Designing a minibinder against a DUF4314 domain-containing protein

The target is a DUF4314 domain-containing protein from Bacillaceae, and the sequence used here may be one domain of it.

Target sequence: MTLTEAEQPTSHTVVNKKIIENIQRLYKKGLQVELLNINDKSINIPVGTKAEVVGTDDQGRIFVKLPTNRIISLHFGQDQFKLGG

Starting binder, 69 residues: SEDEEFARLLINTLKSFAIPIKSLVKEGKYGEKLKELIKVFKELVEFLKEINPEAAKYFEDELERILNQ

Computed backbone of the complex, before any changes:
Amino acid sequence: MTLTEAEQPTSHTVVNKKIIENIQRLYKKGLQVELLNINDKSINIPVGTKAEVVGTDDQGRIFVKLPTNRIISLHFGQDQFKLGG
Amino acid sequence: SEDEEFARLLINTLKSFAIPIKSLVKEGKYGEKLKELIKVFKELVEFLKEINPEAAKYFEDELERILNQ
């Protein structure tokens, strides 16, 4: 009865790693996105701005190039964006 | 708690993944990218079930609403 009490749900580290891996697979270089709401308000970007994915990292950030050639980072859970193109 | 904080992370992540799914469905773009996004969404819901079954149910229903529009 109590012998299995040490069992626990899937590790947060394992789940977070799987999320990051899925993002890296889904957001390959060249993918077009449309920016809807960017949490960092110093990046004054109009709703609907198109951007192109240039890479991702092992922290789950998605780097995109704006029409101005500026590169910014996006993060699921903080920023809102959709596929577009 | 640790679980509560992680549940909030999963919830926010699910909210963000719903956006491209909803957009592709509205545009009628039922290709491989939509299938991949749905698979990821369902996987995250399964992880959320382990710590907040009620929130997981909400996102299961939300996905169904999106796909049956």

The site spans a target loop around Pro9 and Thr10, a helical stretch from His12 to Leu26, and a loop and strand from Phe76 to Leu83. The binder meets it with two helices. Every structure and change in binding described here comes from computation, with nothing measured in the lab. Each trial mutates the best design so far, called the parent sequence, and is compared with it.

1. What happens when the binder receives K26E and V40A? Prediction: The pair is computed to be favorable, and both mutations are carried forward. Binder position 26, in helix 1, has no steady target contact before or after. In helix 2, Val40 lies against target Asn22 and Leu26, whereas Ala40 meets only Asn22, and binder Thr13 gains contact with target Phe76. A smaller side chain may let the binder settle closer, though neither mutation is tested alone.

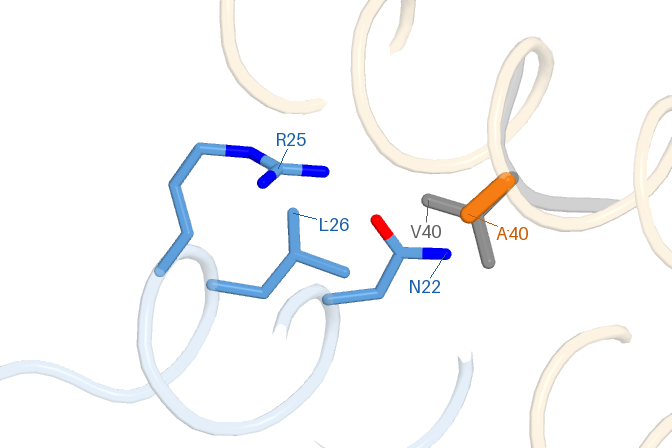
V40A beside target Asn22, Arg25 and Leu26, with the old side chain gray, the new one orange and target residues blue. These views use one predicted model apiece and draw its polar contacts as dashes; the discussion ignores those that don't recur across predictions.

2. How does A40H fare? Prediction: It is computed to be strongly unfavorable, and the parent sequence stays. Binder Ala40 rests against target Asn22, but with histidine there the binder cannot be placed reliably. The ring is probably too bulky for a position so near the target helix.

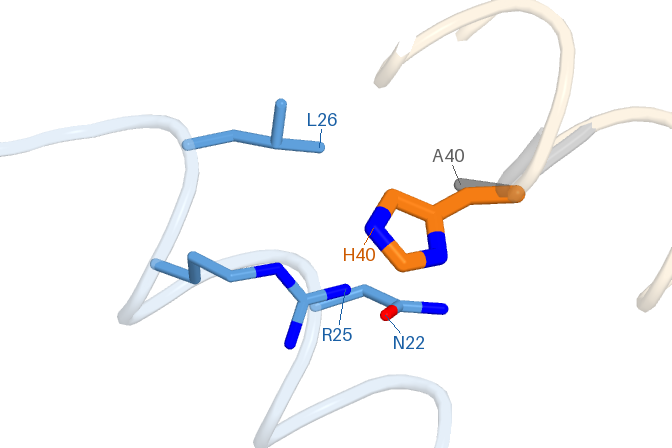
A40H laid onto the parent's pose, with target Asn22, Arg25 and Leu26.

3. What does I51V do in helix 2? Prediction: This mutation is computed to be unfavorable and is dropped. Binder Ile51 reaches target Pro9, while valine, one carbon smaller, makes no lasting contact. The hydrogen bond from binder Asp3 to target His12 also disappears. Position 51 seems to need enough length to reach the target loop.

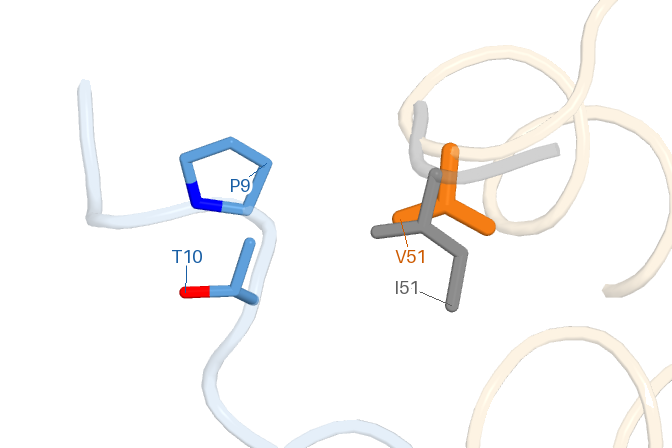
I51V with target Pro9 and Thr10.

4. What follows from combining L9M and I51Y? Prediction: The combination is computed to be favorable, and both join the parent sequence. Binder Leu9 only grazes target Asn16, whereas Met9 lies against target Ile19. Binder Tyr51 keeps the contact with target Pro9, adds His12 and hydrogen-bonds to the Thr10 backbone, while binder Thr13 loses target Phe76. Tyrosine's ring and hydroxyl plausibly suit a proline beside exposed backbone, but the methionine may contribute too.

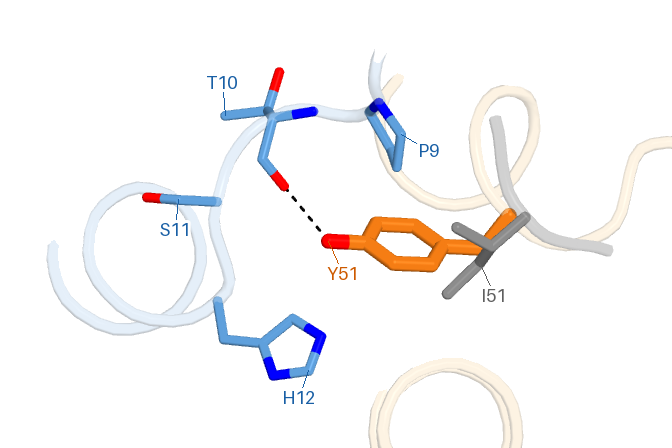
I51Y with target Pro9, Thr10, Ser11 and His12.

5. How do S23A and L37M compare with the parent sequence? Prediction: They are computed to be neutral, and neither is kept. Binder position 23 contacts target Lys82 as either serine or alanine. Binder Met37 retains target Leu26 and extends to Tyr27, but binder Ile19 loses target Lys82. The gain and loss may offset each other.

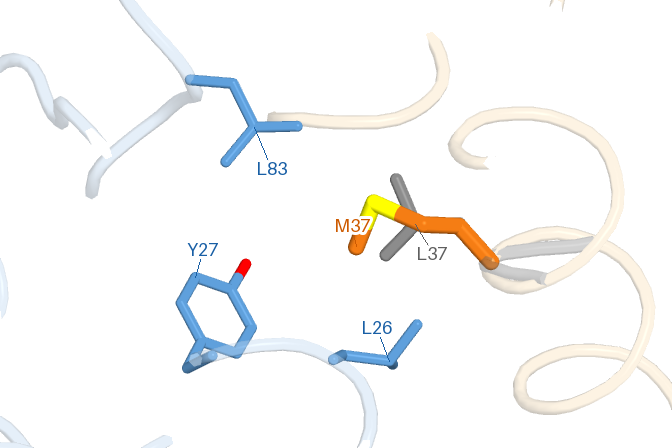
L37M with target Leu26, Tyr27 and Leu83.

6. What is the effect of F6N with F17V, both in helix 1? Prediction: The effect is computed to be strongly unfavorable, so both phenylalanines stay. Binder Phe6 covers target His12, Val15 and Asn16; Asn6 keeps only Val15 and hydrogen-bonds to Ser11. Binder Val17 holds target Phe76 but gives up Leu26. Binder Glu2 gains hydrogen bonds to target Ser11 and His12, while binder Asp3, Met9 and Glu43 lose contacts. The new polar bonds apparently cannot replace the lost aromatic surface.

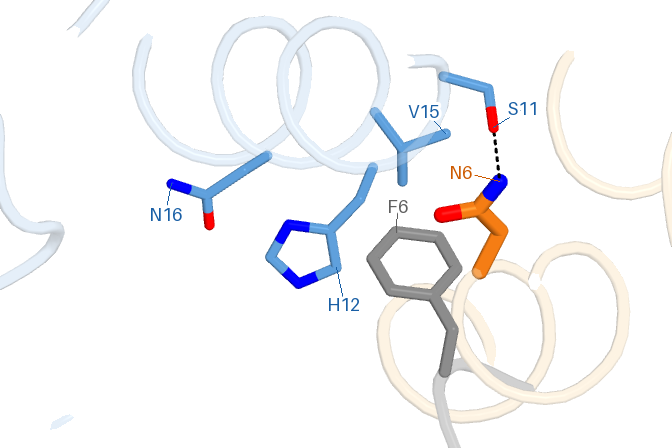
F6N with target Ser11, His12, Val15 and Asn16.

7. What does S16Q bring to helix 1? Prediction: It is computed to be neutral, and serine remains. Binder Ser16 contacts target Phe76 and hydrogen-bonds to the Gly77 backbone. The longer glutamine keeps Phe76, touches target Phe81 and bonds to that residue's backbone instead, while binder Thr13 regains Phe76. Exchanging one backbone partner for another may be an even trade.

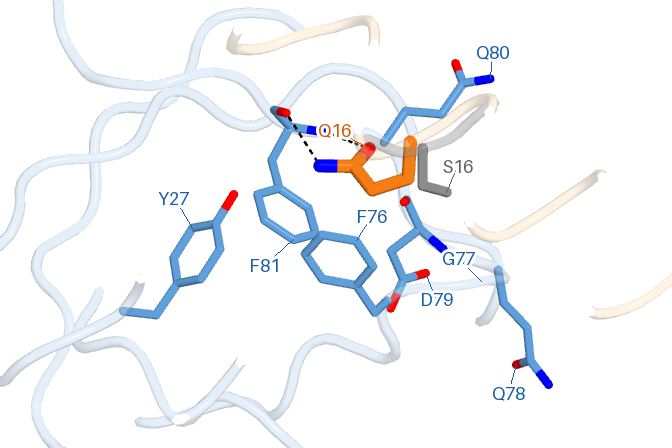
S16Q with target Tyr27 and the stretch from Phe76 to Phe81.

8. How does the design respond to F17W? Prediction: The mutation is computed to be favorable and enters the parent sequence. Binder Phe17 contacts target Leu26 and Phe76, whereas Trp17 contacts Asn22, Ile23 and Phe76. Binder Glu36 gains a salt bridge to target Arg25 and contact with Leu26, although binder Met9 leaves target Ile19. The larger ring probably fills the space between the target's helix and its Phe76 loop more fully.

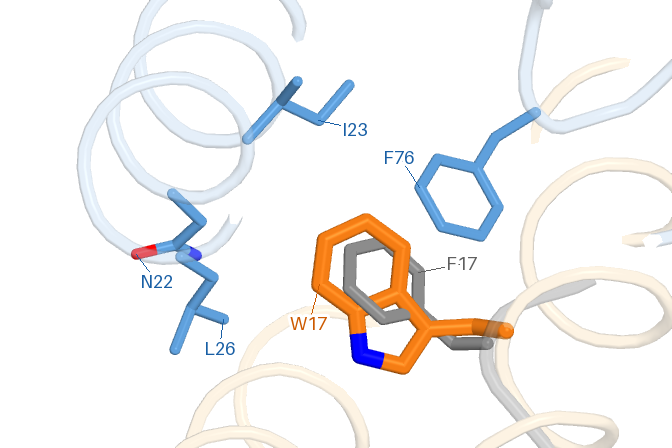
F17W with target Asn22, Ile23, Leu26 and Phe76.

9. What comes of E2K together with A40K? Prediction: This trial is computed to be strongly unfavorable and is discarded. In the parent, binder Glu2 only brushes target His12, and binder Ala40 sits against target Asn22. The variant has no dependable bound arrangement. Lysine at 40 may crowd the helix and bring positive charge near target Arg25, though a cost from E2K cannot be excluded.

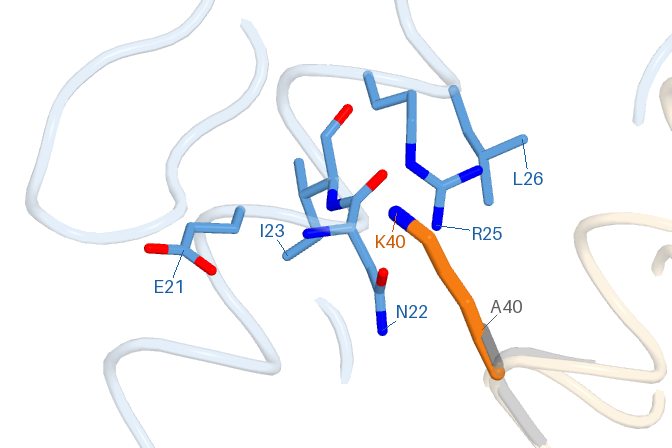
A40K laid onto the parent's pose, with target Glu21, Asn22, Arg25 and Leu26.

10. How do L10H and S23F fare in helix 1? Prediction: Together they are computed to be strongly unfavorable, and neither is retained. Binder Leu10 lightly touches target Val15 and Ile19, and binder Ser23 meets target Lys82. The variant's placement is too uncertain to read contacts from. A polar ring in nonpolar surroundings at 10, or excess bulk at 23, could be responsible.

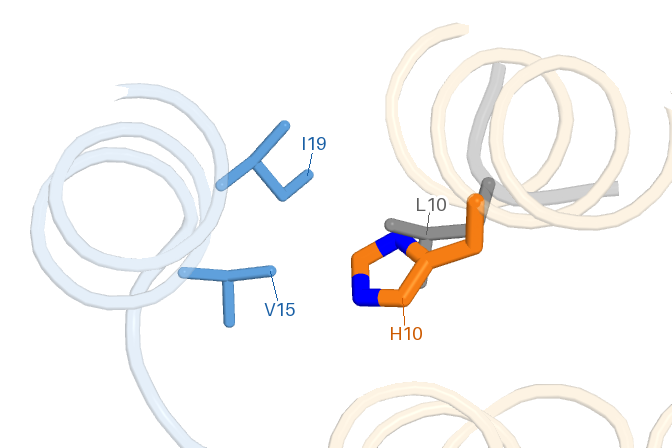
L10H laid onto the parent's pose, with target Val15 and Ile19.

11. What happens with F6W and E43M? Prediction: The pair is computed to be strongly unfavorable, leaving the parent sequence unchanged. Binder Phe6 fits against target His12, Val15 and Asn16, while binder Glu43 forms a salt bridge with target Lys18 and a hydrogen bond with Asn22. No reliable complex emerges for the variant. Methionine cannot form that salt bridge and tryptophan may be too large, but their effects are not separated.

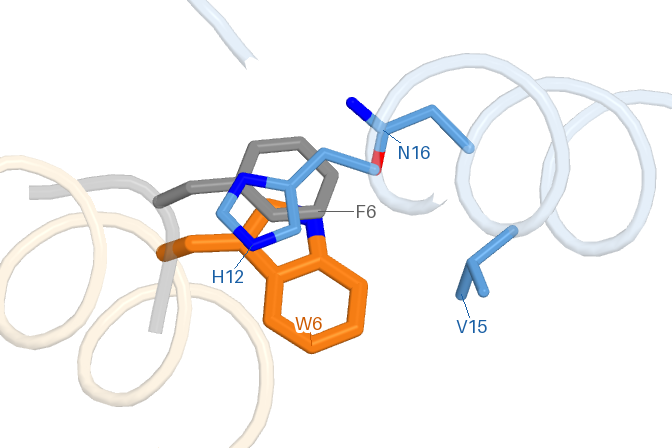
F6W with target His12, Val15 and Asn16.

12. What do E36G and Y51Q do in helix 2? Prediction: They are computed to be strongly unfavorable and are set aside. The binder's position on the target becomes uncertain. Glycine removes the side chain that meets target Arg25 and Leu26 and tends to loosen helices, while glutamine lacks the ring that lies against target Pro9 and His12. Either loss could matter.

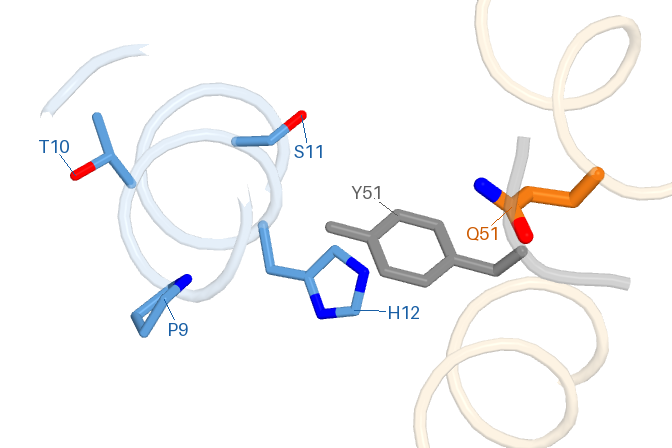
Y51Q with target Pro9, Thr10, Ser11 and His12.

13. What is the outcome of A40L? Prediction: Leucine is computed to be strongly unfavorable, so alanine stays. Binder Ala40 fits against target Asn22, whereas the leucine variant finds no trustworthy fit. Since nonpolar leucine and polar histidine each fare badly as single mutations, size looks like the main constraint.

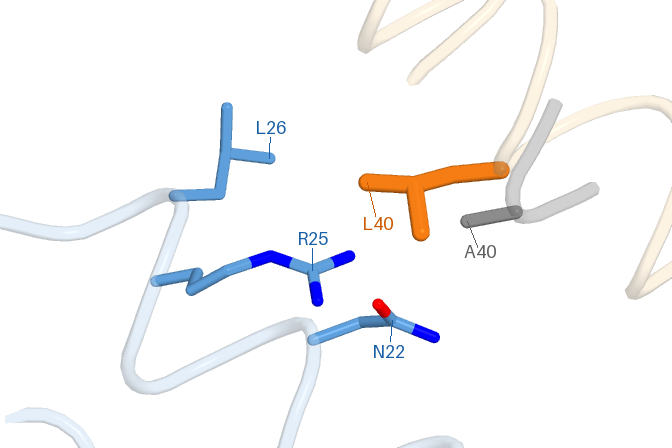
A40L with target Asn22, Arg25 and Leu26.

14. How does the pairing of L37F and E50W turn out? Prediction: It is computed to be strongly unfavorable and is not adopted. Binder Phe37 adds target Tyr27 and Leu83 to the Leu26 contact. Binder Trp50 spreads over target Glu7, Gln8 and Pro9 but forfeits Glu50's hydrogen bonds to target Thr10. Binder Lys33 loses its bond to the target Leu26 backbone, while binder Met9, Trp17 and Tyr51 gain contacts. The large rings may strain the fit despite touching more surface.

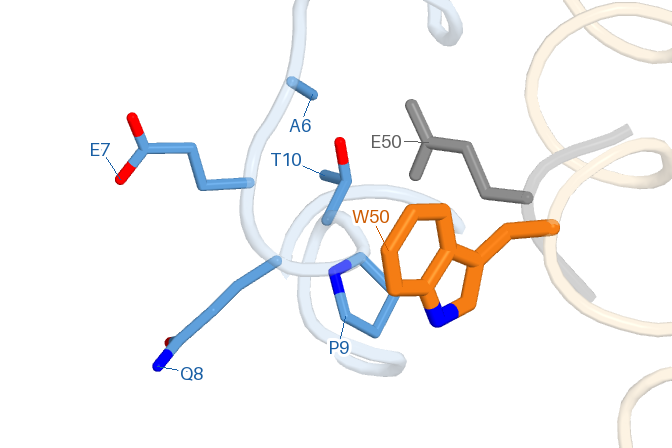
E50W with the target stretch from Ala6 to Thr10.

15. What results from E27A with A40I? Prediction: The result is computed to be unfavorable, and the parent sequence stands. Binder position 27 loses a faint contact with target Lys82. Binder Ile40 still meets target Asn22, but binder Trp17 and Glu43 both lose that residue, and binder Phe6 loses target Asn16. Binder Pro20 and Tyr51 gain contacts. The branched side chain may displace its neighbors from Asn22, although it is not tested alone.

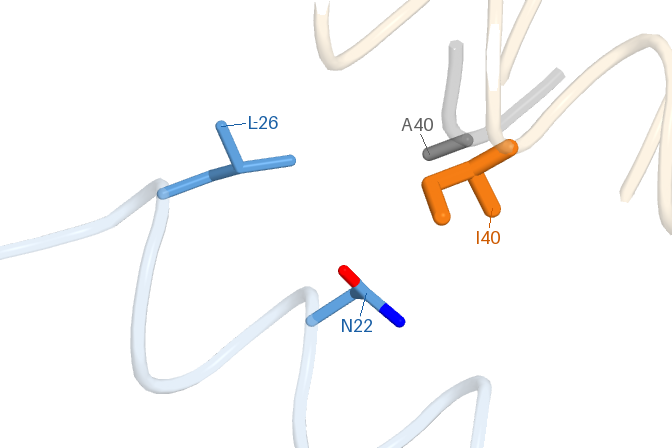
A40I with target Asn22 and Leu26.

16. How do F6Y and L44E affect the design? Prediction: These mutations are computed to be unfavorable and are left out. Binder Tyr6 keeps phenylalanine's contacts and adds hydrogen bonds to target Asn16 and the His12 backbone. Binder Glu44 still meets target Ile19, now setting a charge against a nonpolar side chain. Elsewhere, binder Thr13, Trp17 and Tyr51 gain contacts as Asp3, Ser16 and Phe47 lose some. Burying the charge is a plausible cost, but tyrosine may share the blame.

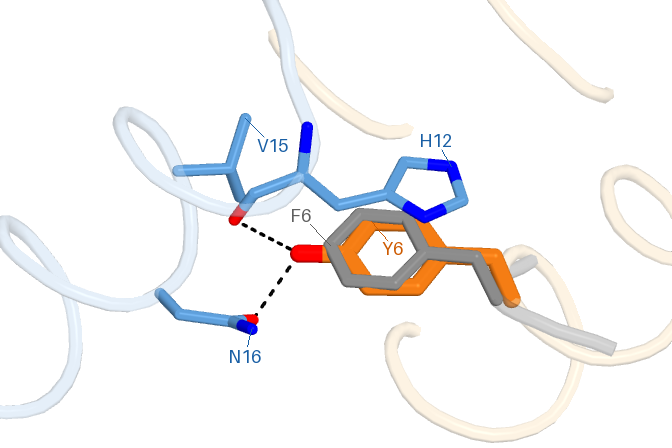
F6Y with target His12, Val15 and Asn16.

17. What follows from D3A and L10F in helix 1? Prediction: The change is computed to be strongly unfavorable, and neither mutation is kept. Binder Ala3 cannot make Asp3's hydrogen bond to target His12. Binder Phe10 engages target Val15 and Ile19 more fully than leucine, and binder Thr13 and Trp17 gain contacts, but binder Phe6 loses target Asn16. The contacts do not readily explain so large a drop.

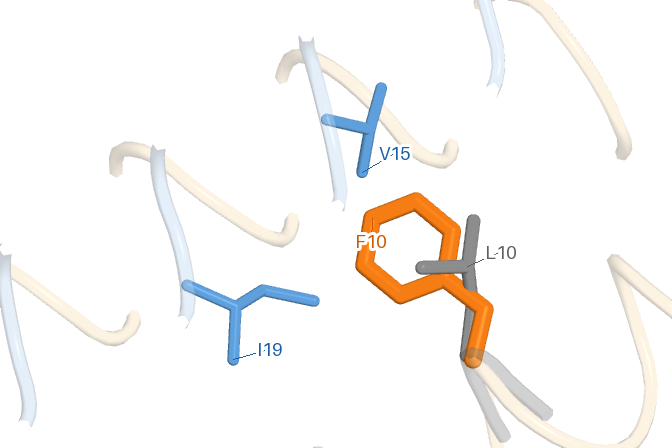
L10F with target Val15 and Ile19.

18. What happens when E36Y accompanies E43Q? Prediction: This pair is computed to be strongly unfavorable, so both glutamates remain. In the parent, binder Glu36 and Glu43 form salt bridges with target Arg25 and Lys18, respectively. With both replaced by uncharged residues, the binder cannot be positioned with confidence. Charge pairing probably matters along this helix, though tyrosine's bulk could also interfere.

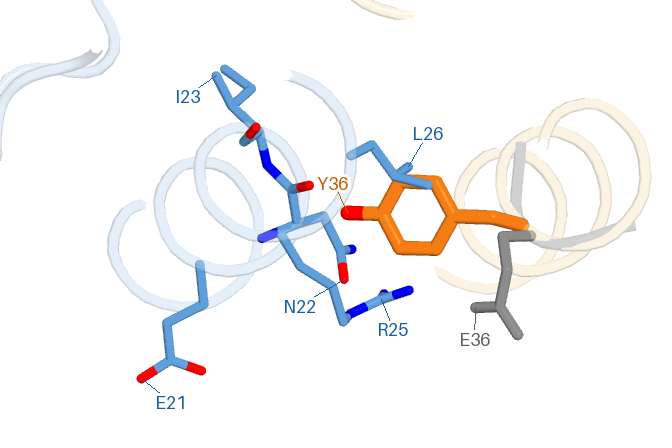
E36Y laid onto the parent's pose, with target Asn22, Arg25 and Leu26.

19. How do T13L and E50G fare? Prediction: They are computed to be neutral and are not carried forward. Binder Leu13 rests against target Ile19 and Phe76, which threonine only skims. Binder Gly50 gives up the hydrogen bonds to target Thr10 and scarcely reaches Pro9. Binder Trp17 gains target Leu26, while binder Ser16 loses target Phe76 and a bond to the Asp79 backbone. Added nonpolar contact may balance these losses.

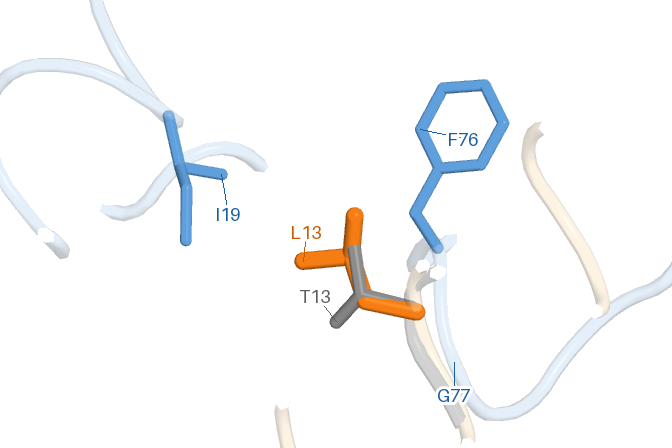
T13L with target Ile19, Phe76 and Gly77.

The best design overall comes from trial 8 and carries L9M, F17W, K26E, V40A and I51Y. Its predicted binding is far better than that of the starting design, and its interface is modelled with confidence.

Final sequence: SEDEEFARMLINTLKSWAIPIKSLVEEGKYGEKLKELIKAFKELVEFLKEYNPEAAKYFEDELERILNQ

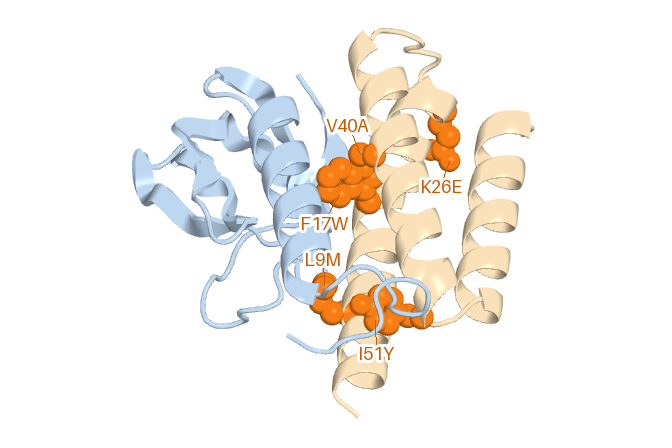
The final complex, with the target pale blue, the binder pale orange and side chains that differ from the start as orange spheres.

Against this target, the predictions favor aromatic side chains at particular binder positions. Trp17, the only gain traced to a single mutation, spans target Asn22, Ile23 and Phe76. Binder Phe6 covers target His12, Val15 and Asn16, and binder Tyr51, introduced alongside Met9, engages target Pro9, Thr10 and His12. Position 40 does best with a small alanine facing target Asn22.

The favored design also keeps acidic Glu36 and Glu43 opposite target Arg25 and Lys18, and nonpolar Leu24, Leu37, Leu44 and Phe47 against target Leu83, Leu26, Ile19 and Val15, respectively. Binder Asp3, Ser16, Lys33 and Glu50 supply hydrogen bonds, though positions 16 and 50 can change in variants computed to be neutral.

The predictions argue most clearly against bulk at binder position 40 and against shortening position 51 to valine. With less certainty, because the mutations come in pairs, they discourage removing the aromatic rings or salt bridges, placing a charge at 44, and adding rings at 10, 23, 37 or 50.